User: The target is a helix-turn-helix domain protein from Treponema: MAEVKENLFAGRVKKLMKENRFSQKELCEICGITEASFSRYMTQGSLPRTNVLANLANALHTTSDYLMGLETHYSYDQLEILLASSKDNLSLNQKKKLVDILMDEYKTAQSQ
The starting binder is an antibody Fv: VH: QVQLKESGPGILQPSQTLSLTCSFSGFSLSTSGSRQSWIRQPSGKGLEWLAHIFVDDRKNYNPSLKSRLKISKDTSNNQVFLKITSVDTADTATYYCVQMGVGYWGQGTSVTVSS VL: DIVLTQSPGSLAVSLGQRATISCRASESVTKLLIKYLHWYQQKPGQPPKLLIYRASNRDSGIPDRFSGSGSRTDFTLTINPVEADDVATYYCQQDLNNLSTFGAGTKLEIK

In silico complex, binder last:
């Protein structure tokens, strides 16, 4: 259920249309939907189905997750919980790979 | 209105890391869905795209240069950055900050890698 | 990488005549009705300026004498009639899948 994210959809689509120079008519034609359906998505809080979202995302140089407000942004607390619950099931080699990933990022940040 | 201003070191020596900053005014990085991009042009030559960064922190790099490029942003200061490691004379160019899609270009900053 | 091949490399045209610049892509840059091919004008000492987006749409403030056409791999920029202010280098650019490449440019001169 993406009810909280519905307001984000209309706002994000409006900005991306302006920034990418698309009219409503053009996007509806590309996505294979009516302007009435588009207007409902923009005003009534229902989200389009997956294929319409994918076509919108492609046209607007974005992702379906961004349009739905579902882009993955793990907080430190969320990542800590996931790691703590999983670490006893990881092999030593898998643990080393995760450490290498974090160390590479840390070294990159230090050189800035 | 919207202005993009590049800054960089001007002159480098080979093997150093080139660091570029693009500062935006009249526009907020935190609310735009536009791609923020770096494009370079050697004197008298054509244009070469380097990287894009999106509002959701997705990044795309020119595949032939990807191992040497890092793009990042600081939305609180309304800035985008590019680093190019291990520079050589082929990296001598004017570097442009570009808001792709919208079509705004900075005036460019000249970078020379002296041998 | 999608290679864009522009022809000619340079072009000399009399004032009032038509200039035609070609851009050929190594693979289709048309996807789901969207043409990911754009045209830029660059005058010496200036950054590039967007002329035509998505093959045929003039950017705001671009005169009607600039037009674009084409699809898939073959695209054309037409300037008709050519005026003195049009002396510049013209680039095509594609951004399919958010990976961008440019043509090598076409230099327009008045003969």
């Amino acid at each position: 259920m993406a009810e909280v994210k519905e307001n984000l959809f209309a706002g994000r689509v409006k900005k991306l249309m302006k920034e990418n120079r698309f009219s409503q008519k053009e996007l509806c034609e590309i996505c294979g939907i009516t302007e009435a359906s588009f207007s409902r998505y923009m005003t009534q809080g229902s989200l389009p189905r997956t294929n319409v979202l994918a076509n919108l995302a492609n046209a607007l140089h974005t992702t379906s997750d961004y349009l739905m407000g579902l882009e993955t942004h793990y907080s430190y607390d969320q990542l800590e919980i996931l790691l703590a619950s999983s670490k006893d099931n990881l092999s030593l080699n898998q643990k080393k790979k995760l450490v290498d990933i974090l160390m590479d990022e840390y070294k990159t940040a230090q050189s800035q | 209105q919207v202005q993009l201003k590049e800054s960089g070191p001007g002159i480098l020596q080979p093997s150093q890391t080139l660091s570029l900053t693009c500062s935006f005014s009249g526009f907020s990085l935190s609310t735009s869905g536009s791609r923020q991009s770096w494009i370079r042009q050697p004197s008298g030559k054509g244009l070469e795209w380097l990287a894009h960064i999106f509002v959701d922190d997705r990044k795309n790099y020119n595949p032939s240069l990807k191992s040497r490029l890092k793009i990042s942003k600081d939305t609180s200061n309304n800035q985008v950055f590019l680093k190019i490691t291990s520079v050589d004379t082929a990296d001598t160019a004017t570097y442009y900050c570009v808001q792709m899609g919208v079509g705004y270009w900075g005036q460019g900053t000249s970078v020379t890698v002296s041998s | 990488d999608i290679v864009l091949t522009q022809s000619p490399g340079s072009l000399a045209v009399s004032l009032g005549q038509r200039a035609t610049i070609s851009c050929r892509a190594s693979e289709s840059v048309t996807k789901l009705l969207i043409k990911y091919l754009h045209w830029y004008q660059q005058k010496p000492g200036q950054p590039p300026k967007l002329l035509i987006y998505r093959a045929s749409n003039r950017d705001s403030g671009i005169p009607d004498r600039f037009s674009g056409s084409g699809s898939r791999t073959d695209f054309t920029l037409t300037i008709n009639p050519v005026e003195a202010d049009d002396v510049a280098t013209y680039y095509c650019q594609q951004d399919l899948n958010n990976l961008s490449t440019f043509g090598a440019g076409t230099k327009l001169e008045i003969k």
Where do they meet?

Expert: All structures and binding outcomes here are computed predictions, not measurements. Numbering runs sequentially along each chain, without an antibody scheme.

Heavy-chain CDR-H1 and CDR-H3 hydrogen-bond to target Glu19, while CDR-H2 rests against target Thr63 and Tyr66. Light-chain Arg54 and Asp59 form salt bridges with target Glu26 and Arg21, respectively, and CDR-L1 covers target Ile30, Asn58 and Ala59. Both chains meet at target His61.

User: Is the heavy-chain Asp56Glu/Val102Leu variant a predicted upgrade or downgrade for binding?

Expert: An upgrade, so it becomes the working design. In CDR-H2, Glu56 lies against target Tyr66 as aspartate does. In CDR-H3, Leu102 keeps valine's packing with target Glu19 and its backbone hydrogen bond to target Arg21, but loses the backbone bond to Glu19. Heavy-chain Ser34 also loses a bond to Glu19, while heavy-chain Arg58 gains one to the backbone of target His61. Longer side chains of the same chemistry may fit better, but neither swap can take sole credit.

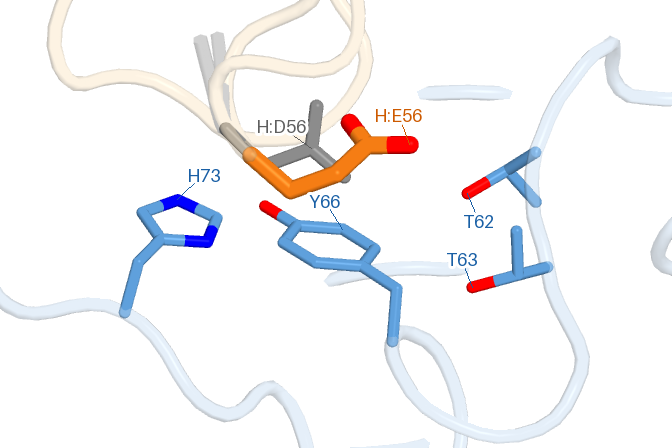
Heavy-chain Asp56Glu, with the old side chain gray, the new one orange, and target Thr62, Thr63, Tyr66 and His73 blue. These views use one predicted model apiece and draw its polar contacts as dashes; the description keeps to bonds found in a majority of the models.

User: Is the heavy-chain Gly101Ile/light-chain Tyr53His variant expected to hold on as well as the working design?

Expert: No, far less well. Both original residues meet target Arg21, Gly101 through a backbone hydrogen bond and framework Tyr53 through packing. The variant has no reliable bound structure, so crowding by the branched isoleucine or poorer cover from the smaller ring is conjecture.

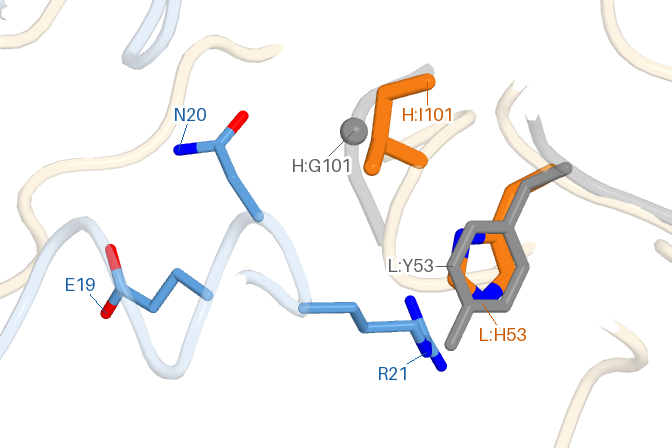
Heavy-chain Gly101Ile/light-chain Tyr53His beside target Glu19, Asn20 and Arg21.

User: If built, would heavy-chain Ser34Val/Leu102Lys beat the working design?

Expert: Probably not; it is predicted to fall short. Both positions still lie against target Glu19 and keep their backbone hydrogen bonds, Val34 to Glu19 and Lys102 to target Arg21. A hydroxyl goes and a positive charge arrives, but the contacts do not explain the drop.

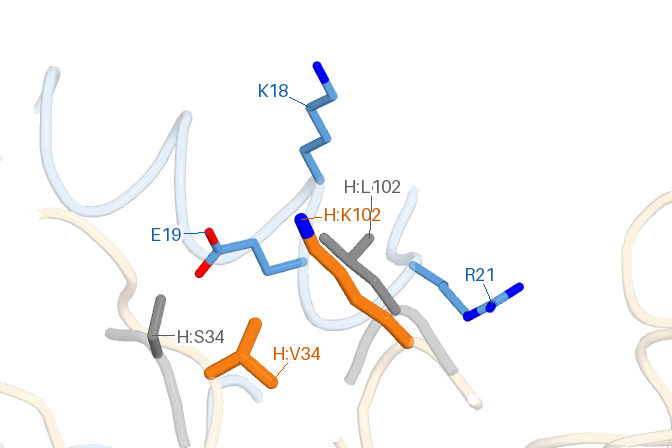
Heavy-chain Ser34Val/Leu102Lys with target Lys18, Glu19 and Arg21.

User: Would predicted binding be better or worse after heavy-chain Glu56Leu/light-chain Tyr36Phe?

Expert: Worse. Leu56 adds target Asp65 and Glu71 to the Tyr66 contact, placing a greasy side chain beside two acids. Light-chain Phe36 stays against target His61 but lacks the hydroxyl that bonds to target Asn58. Heavy-chain Arg58 also loses its bond to the His61 backbone. Either swap could be responsible.

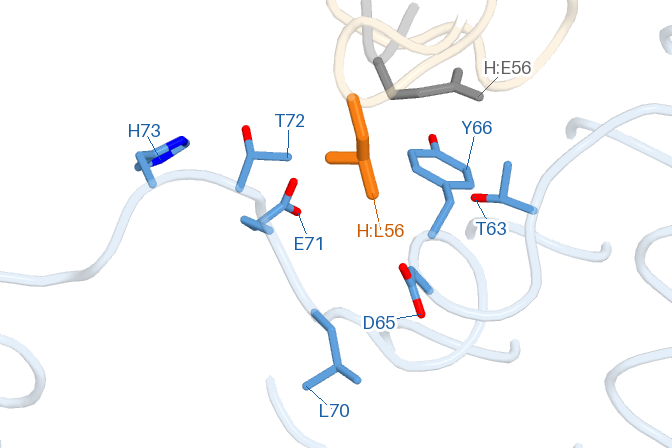
Heavy-chain Glu56Leu among target residues including Asp65, Tyr66 and Glu71.

User: Say we make heavy-chain Arg35Lys/light-chain Tyr53Phe. Gain, loss, or no real change in binding?

Expert: A large predicted loss. In the working design, Arg35 leans on target His61 and Tyr53 on target Arg21. The variant cannot be placed with confidence. Charge and aromatic ring are both conserved, which suggests that arginine's flat guanidinium group, tyrosine's hydroxyl, or both matter.

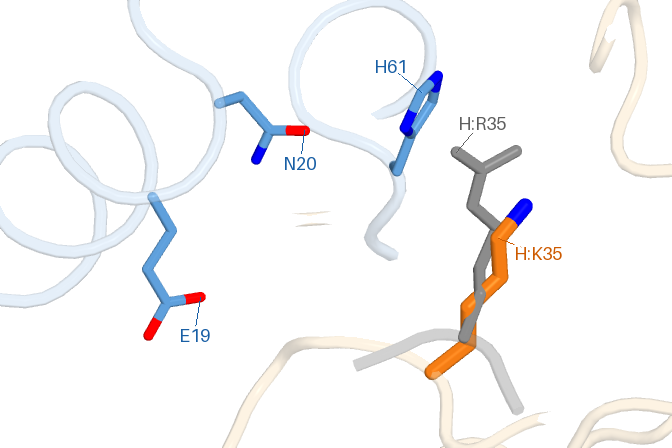
Heavy-chain Arg35Lys near target Glu19, Asn20 and His61.

User: In short, what is the expected effect of heavy-chain Ser32Asn/Phe54Asp?

Expert: It is expected to diminish binding sharply. Ser32 only grazes target Glu19, as Phe54 does target His61, and the variant's position is uncertain. Such light contacts explain little, though trading an aromatic ring for a charge might unsettle CDR-H2.

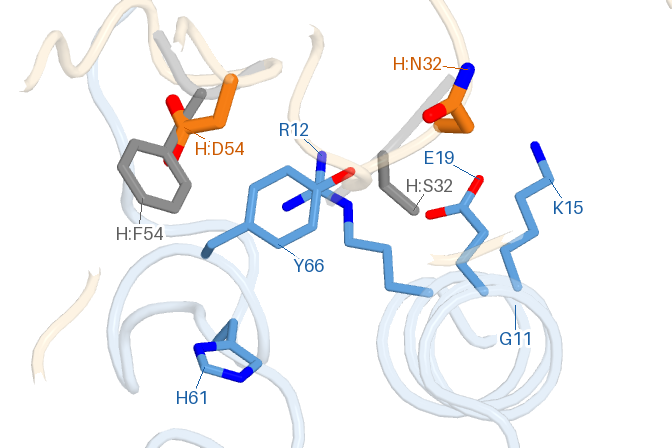
Heavy-chain Ser32Asn/Phe54Asp with target residues including Lys15, Glu19 and His61.

User: Is heavy-chain Glu56Arg/light-chain Asp95Thr an upgrade or a downgrade?

Expert: A large predicted downgrade. One swap reverses the charge beside target Tyr66. The other removes the CDR-L3 carboxylate that hydrogen-bonds to target His61. No dependable complex emerges to show which matters more.

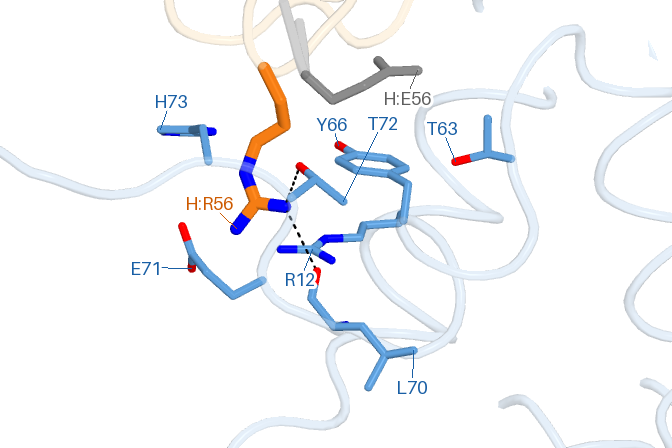
Heavy-chain Glu56Arg among target residues including Arg12, Tyr66 and Glu71.

User: Does the heavy-chain Gly101Pro/Leu102Glu variant still hold on as well?

Expert: No, its predicted grip is far weaker. Both original residues bond to target Arg21 through their backbones, and Leu102 sits against target Glu19. The new arrangement is unresolved, but proline could restrict the loop's shape, and glutamate could repel Glu19.

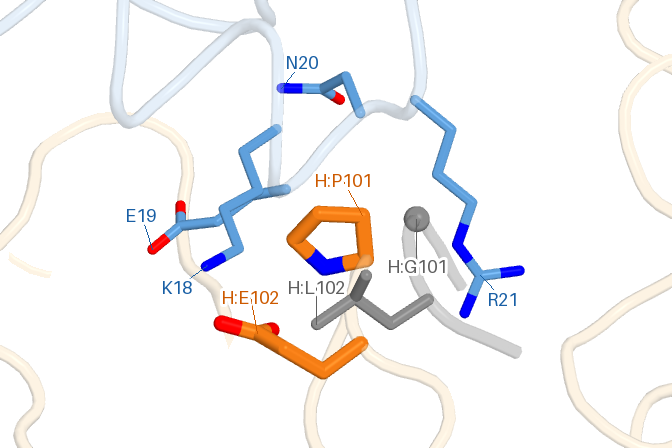
Heavy-chain Gly101Pro/Leu102Glu beside target Lys18, Glu19, Asn20 and Arg21.

User: Would heavy-chain Thr31Asp/Ser32Ile beat the working design at binding?

Expert: The prediction is yes, and both swaps carry forward. In CDR-H1, Ile32 settles against target Glu19, which serine only brushes. Asp31 lightly touches target Lys15, like threonine, and now Glu19 too. Isoleucine may cover the glutamate's hydrocarbon stem, and aspartate may suit the lysine's charge, but their shares cannot be separated.

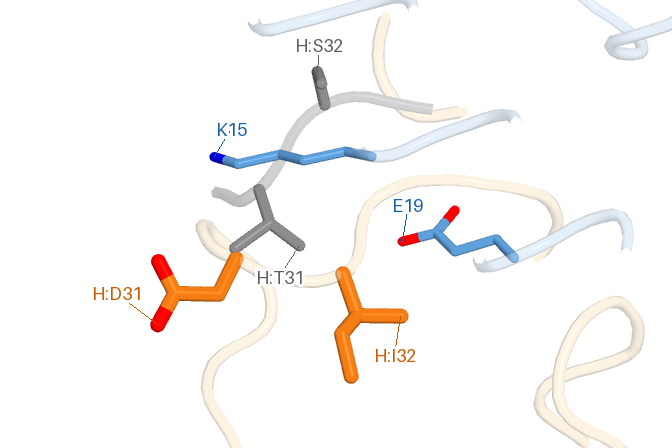
Heavy-chain Thr31Asp/Ser32Ile near target Lys15 and Glu19, with the old binder laid onto the new pose.

User: Is modelled binding better or worse after heavy-chain Phe54Leu/Val55Phe?

Expert: Worse. Phe54 now packs against target His61, which leucine hardly reaches, and heavy-chain Arg58 loses its bond to that residue's backbone. Phe55 adds target Lys15 and Leu16 to valine's Tyr66 contact, while heavy-chain Glu56 and Gln99 gain hydrogen bonds to target Thr62 and Glu19, respectively. Extra contacts evidently do not guarantee improvement.

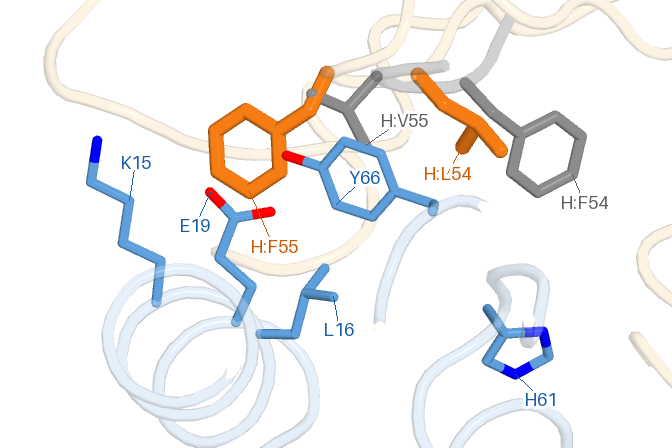
Heavy-chain Phe54Leu/Val55Phe with target Lys15, Leu16, Glu19, His61 and Tyr66.

User: Suppose we introduce heavy-chain Asp57Tyr/Gly101Ala. Gain, loss, or no real change?

Expert: A large loss in predicted binding. Tyr57 lies against target Glu71 and His73, where aspartate only skims His73. Ala101 keeps the backbone bond to target Arg21 and adds packing with target Glu19. However, heavy-chain Gly33 and Ser34 lose their backbone bonds to Glu19, and heavy-chain Glu56 leaves target Tyr66. Even a methyl group may disturb the fit around Glu19, or the tyrosine may shift the binder. New bonds to target Lys15 and Asn58 do not compensate.

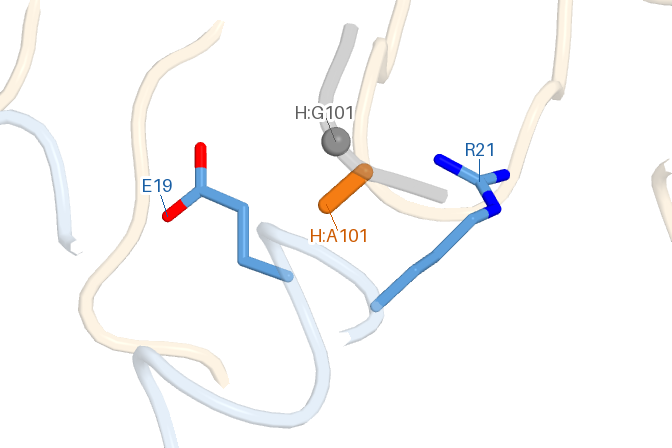
Heavy-chain Gly101Ala near target Glu19 and Arg21, with the old binder laid onto the new pose.

User: What is the expected effect of light-chain Arg54Glu/Asp59Glu?

Expert: Much weaker binding is expected. In CDR-L2, Arg54 bonds to the backbones of target Asn20 and Arg21, rests on target Phe22 and pairs with target Glu26. Asp59 pairs with Arg21. The variant has no trustworthy placement, but Glu54 would plausibly repel Glu26, and the longer Glu59 might misalign its salt bridge.

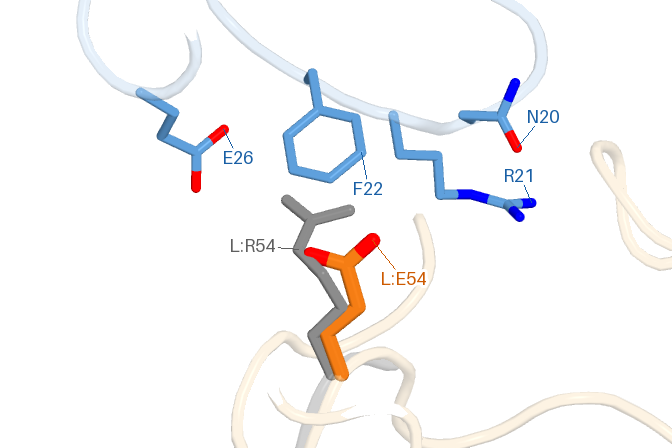
Light-chain Arg54Glu laid onto the earlier design's pose, with target Asn20, Arg21, Phe22 and Glu26.

User: Upgrade or downgrade for heavy-chain Asp57Phe/light-chain Arg54Asn?

Expert: A steep predicted downgrade. Asp57 has only a glancing contact with target His73 to lose, whereas Arg54 has its whole network. Short, neutral asparagine probably cannot replace that, although the bound geometry is uncertain and phenylalanine may contribute.

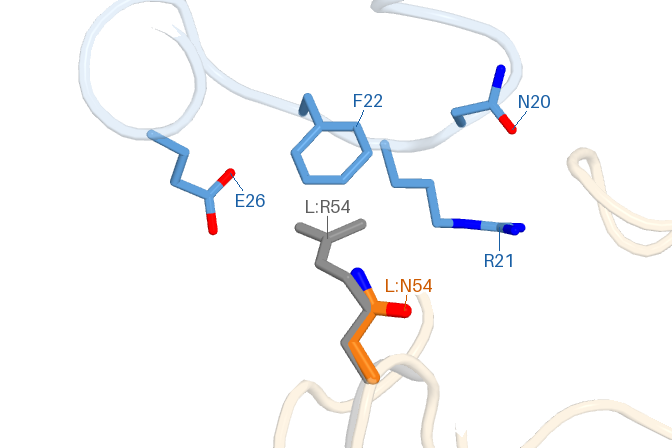
Light-chain Arg54Asn laid onto the earlier design's pose, with target Asn20, Arg21, Phe22 and Glu26.

User: Does heavy-chain Ser34Lys/light-chain Leu33Ala hold on as well as before?

Expert: No, it is predicted to hold on far less well. Lys34 gives up serine's backbone bond and close packing with target Glu19, so an opposite charge apparently cannot replace fit. Ala33 loses leucine's hydrophobic contact with target Ile30. Light-chain Lys31, Leu32 and Tyr36 gain contacts with target Asn58 without rescuing the variant.

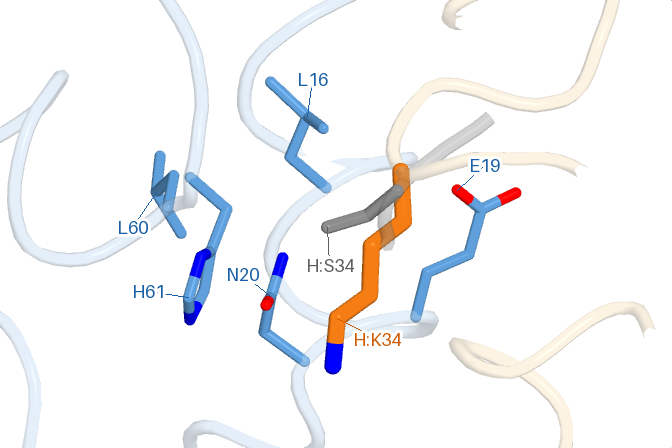
Heavy-chain Ser34Lys among target Leu16, Glu19, Asn20, Leu60 and His61.

User: If built, would heavy-chain Ile32Asn/light-chain Arg54Met beat the working design?

Expert: Probably not; it is predicted to fall far short. The swaps remove the isoleucine against target Glu19 and the arginine paired with target Glu26, and no convincing complex results. Methionine offers length without arginine's charge or hydrogen-bond donors, so length alone may be insufficient. Asn32 could also be costly.

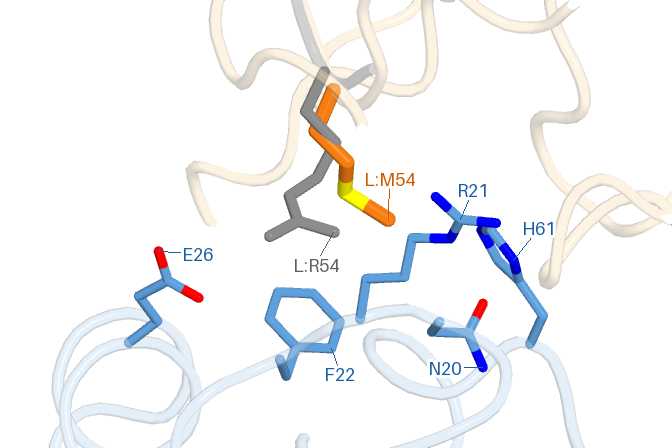
Light-chain Arg54Met with target Asn20, Arg21, Phe22, Glu26 and His61.

User: Would computed binding be better or worse after heavy-chain Leu102Arg/light-chain Leu33Asp?

Expert: Worse. Arg102 keeps leucine's contacts with target Glu19 and Arg21, but Asp33 loses steady contact with target Ile30. Heavy-chain Arg58 gains packing with target Thr63, and light-chain Tyr36 a bond to the backbone of target Asn58. Charge may be a poor substitute for leucine at either site.

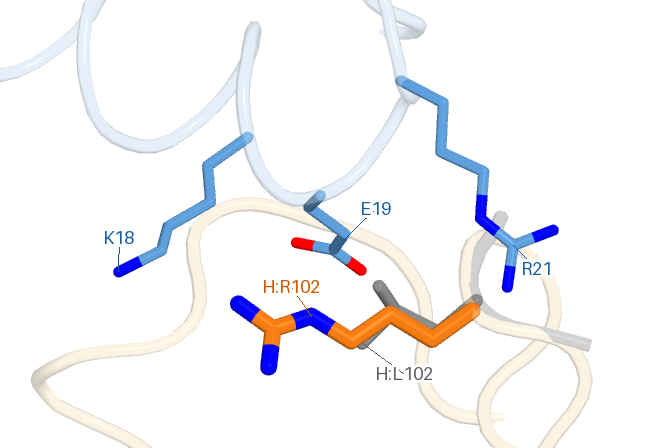
Heavy-chain Leu102Arg beside target Lys18, Glu19 and Arg21.

User: Say we make heavy-chain Asp57Asn/light-chain Tyr36Phe. Gain, loss, or no real change?

Expert: A predicted gain, making this the working design. Asn57 drops aspartate's faint contact with target His73. Phe36 stays against target His61 and trades the hydrogen bond to target Asn58 for packing. Light-chain Lys31 now meets Asn58 through packing and a backbone bond, and heavy-chain Ser34 regains a bond to target Glu19. Heavy-chain Phe54 and Arg58 lose contacts with His61, and light-chain Leu33 leaves target Ile30.

Tyr36Phe also appears in the weaker variant with heavy-chain Glu56Leu, so context seems to matter. Removing a negative charge near target Glu71 might help here.

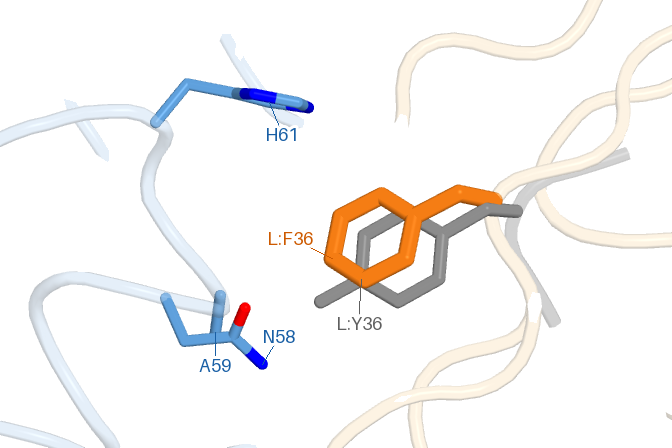
Light-chain Tyr36Phe with target Asn58, Ala59 and His61.

User: Briefly, what is the expected effect of heavy-chain Asp31Thr/Ser34Thr?

Expert: Essentially no change in binding is expected, so the working design stays. Thr31 loses aspartate's backbone bond to target Lys15, while heavy-chain Ser30 gains one. Thr34 retains a hydroxyl and serine's bonds to target Glu19, adding packing with target Lys15 and Leu16. Heavy-chain Gln99 gains a bond to Glu19 as heavy-chain Gly33 loses one. These changes may cancel.

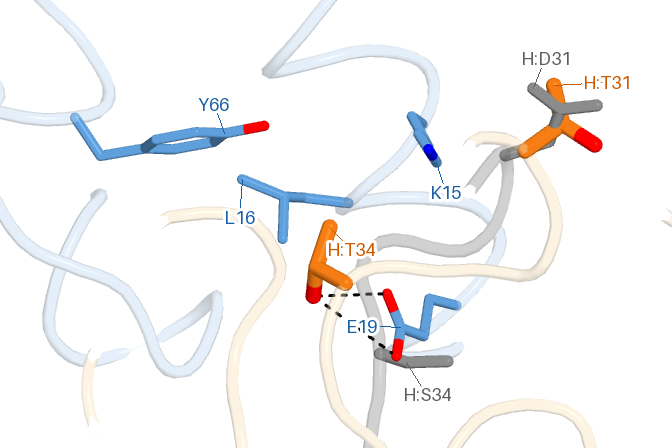
Heavy-chain Asp31Thr/Ser34Thr near target Lys15, Leu16, Glu19 and Tyr66.

User: Which design is best overall?

Expert: The one carrying heavy-chain Thr31Asp/Ser32Ile/Asp56Glu/Asp57Asn/Val102Leu and light-chain Tyr36Phe. It is predicted to bind far better than the start, with a confidently modelled interface.

Its sequence is: VH: QVQLKESGPGILQPSQTLSLTCSFSGFSLSDIGSRQSWIRQPSGKGLEWLAHIFVENRKNYNPSLKSRLKISKDTSNNQVFLKITSVDTADTATYYCVQMGLGYWGQGTSVTVSS VL: DIVLTQSPGSLAVSLGQRATISCRASESVTKLLIKFLHWYQQKPGQPPKLLIYRASNRDSGIPDRFSGSGSRTDFTLTINPVEADDVATYYCQQDLNNLSTFGAGTKLEIK

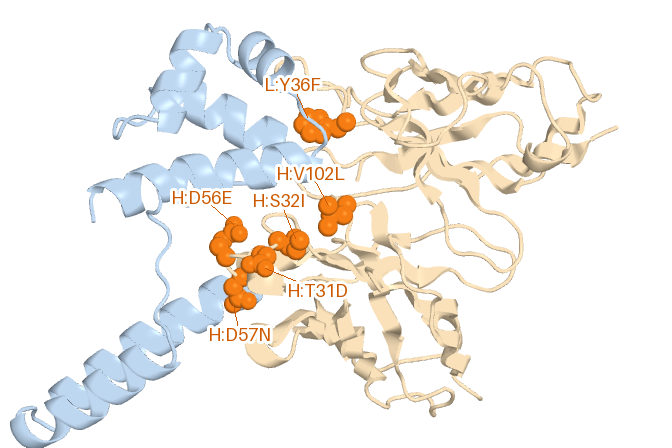
The whole final complex, with the target pale blue, the binder pale orange and side chains that differ from the start as orange spheres.

User: What does this target want from a binder?

Expert: The swaps come in pairs, so preferences at single positions are inferences. Around target Glu19 and Arg21, the predictions favor backbone hydrogen bonds and a close fit: glycine at heavy-chain 101, a small hydroxyl side chain at heavy-chain 34, and hydrophobic heavy-chain Ile32 and Leu102. They favor keeping light-chain Arg54 against target Glu26, and light-chain Tyr53 and Asp59 against Arg21.

Around target Asn58 and His61, they favor an aromatic ring at light-chain 36, supported by heavy-chain Arg35 and hydrogen bonds from light-chain Asp95 and Asn98. Heavy-chain Val55 and Glu56 suit target Tyr66, with a small neutral residue at heavy-chain 57.

They disfavor variants that enlarge heavy-chain Gly101, put a charge at heavy-chain 34 or 102, add an aromatic ring at heavy-chain 55 or 57, or replace light-chain Arg54.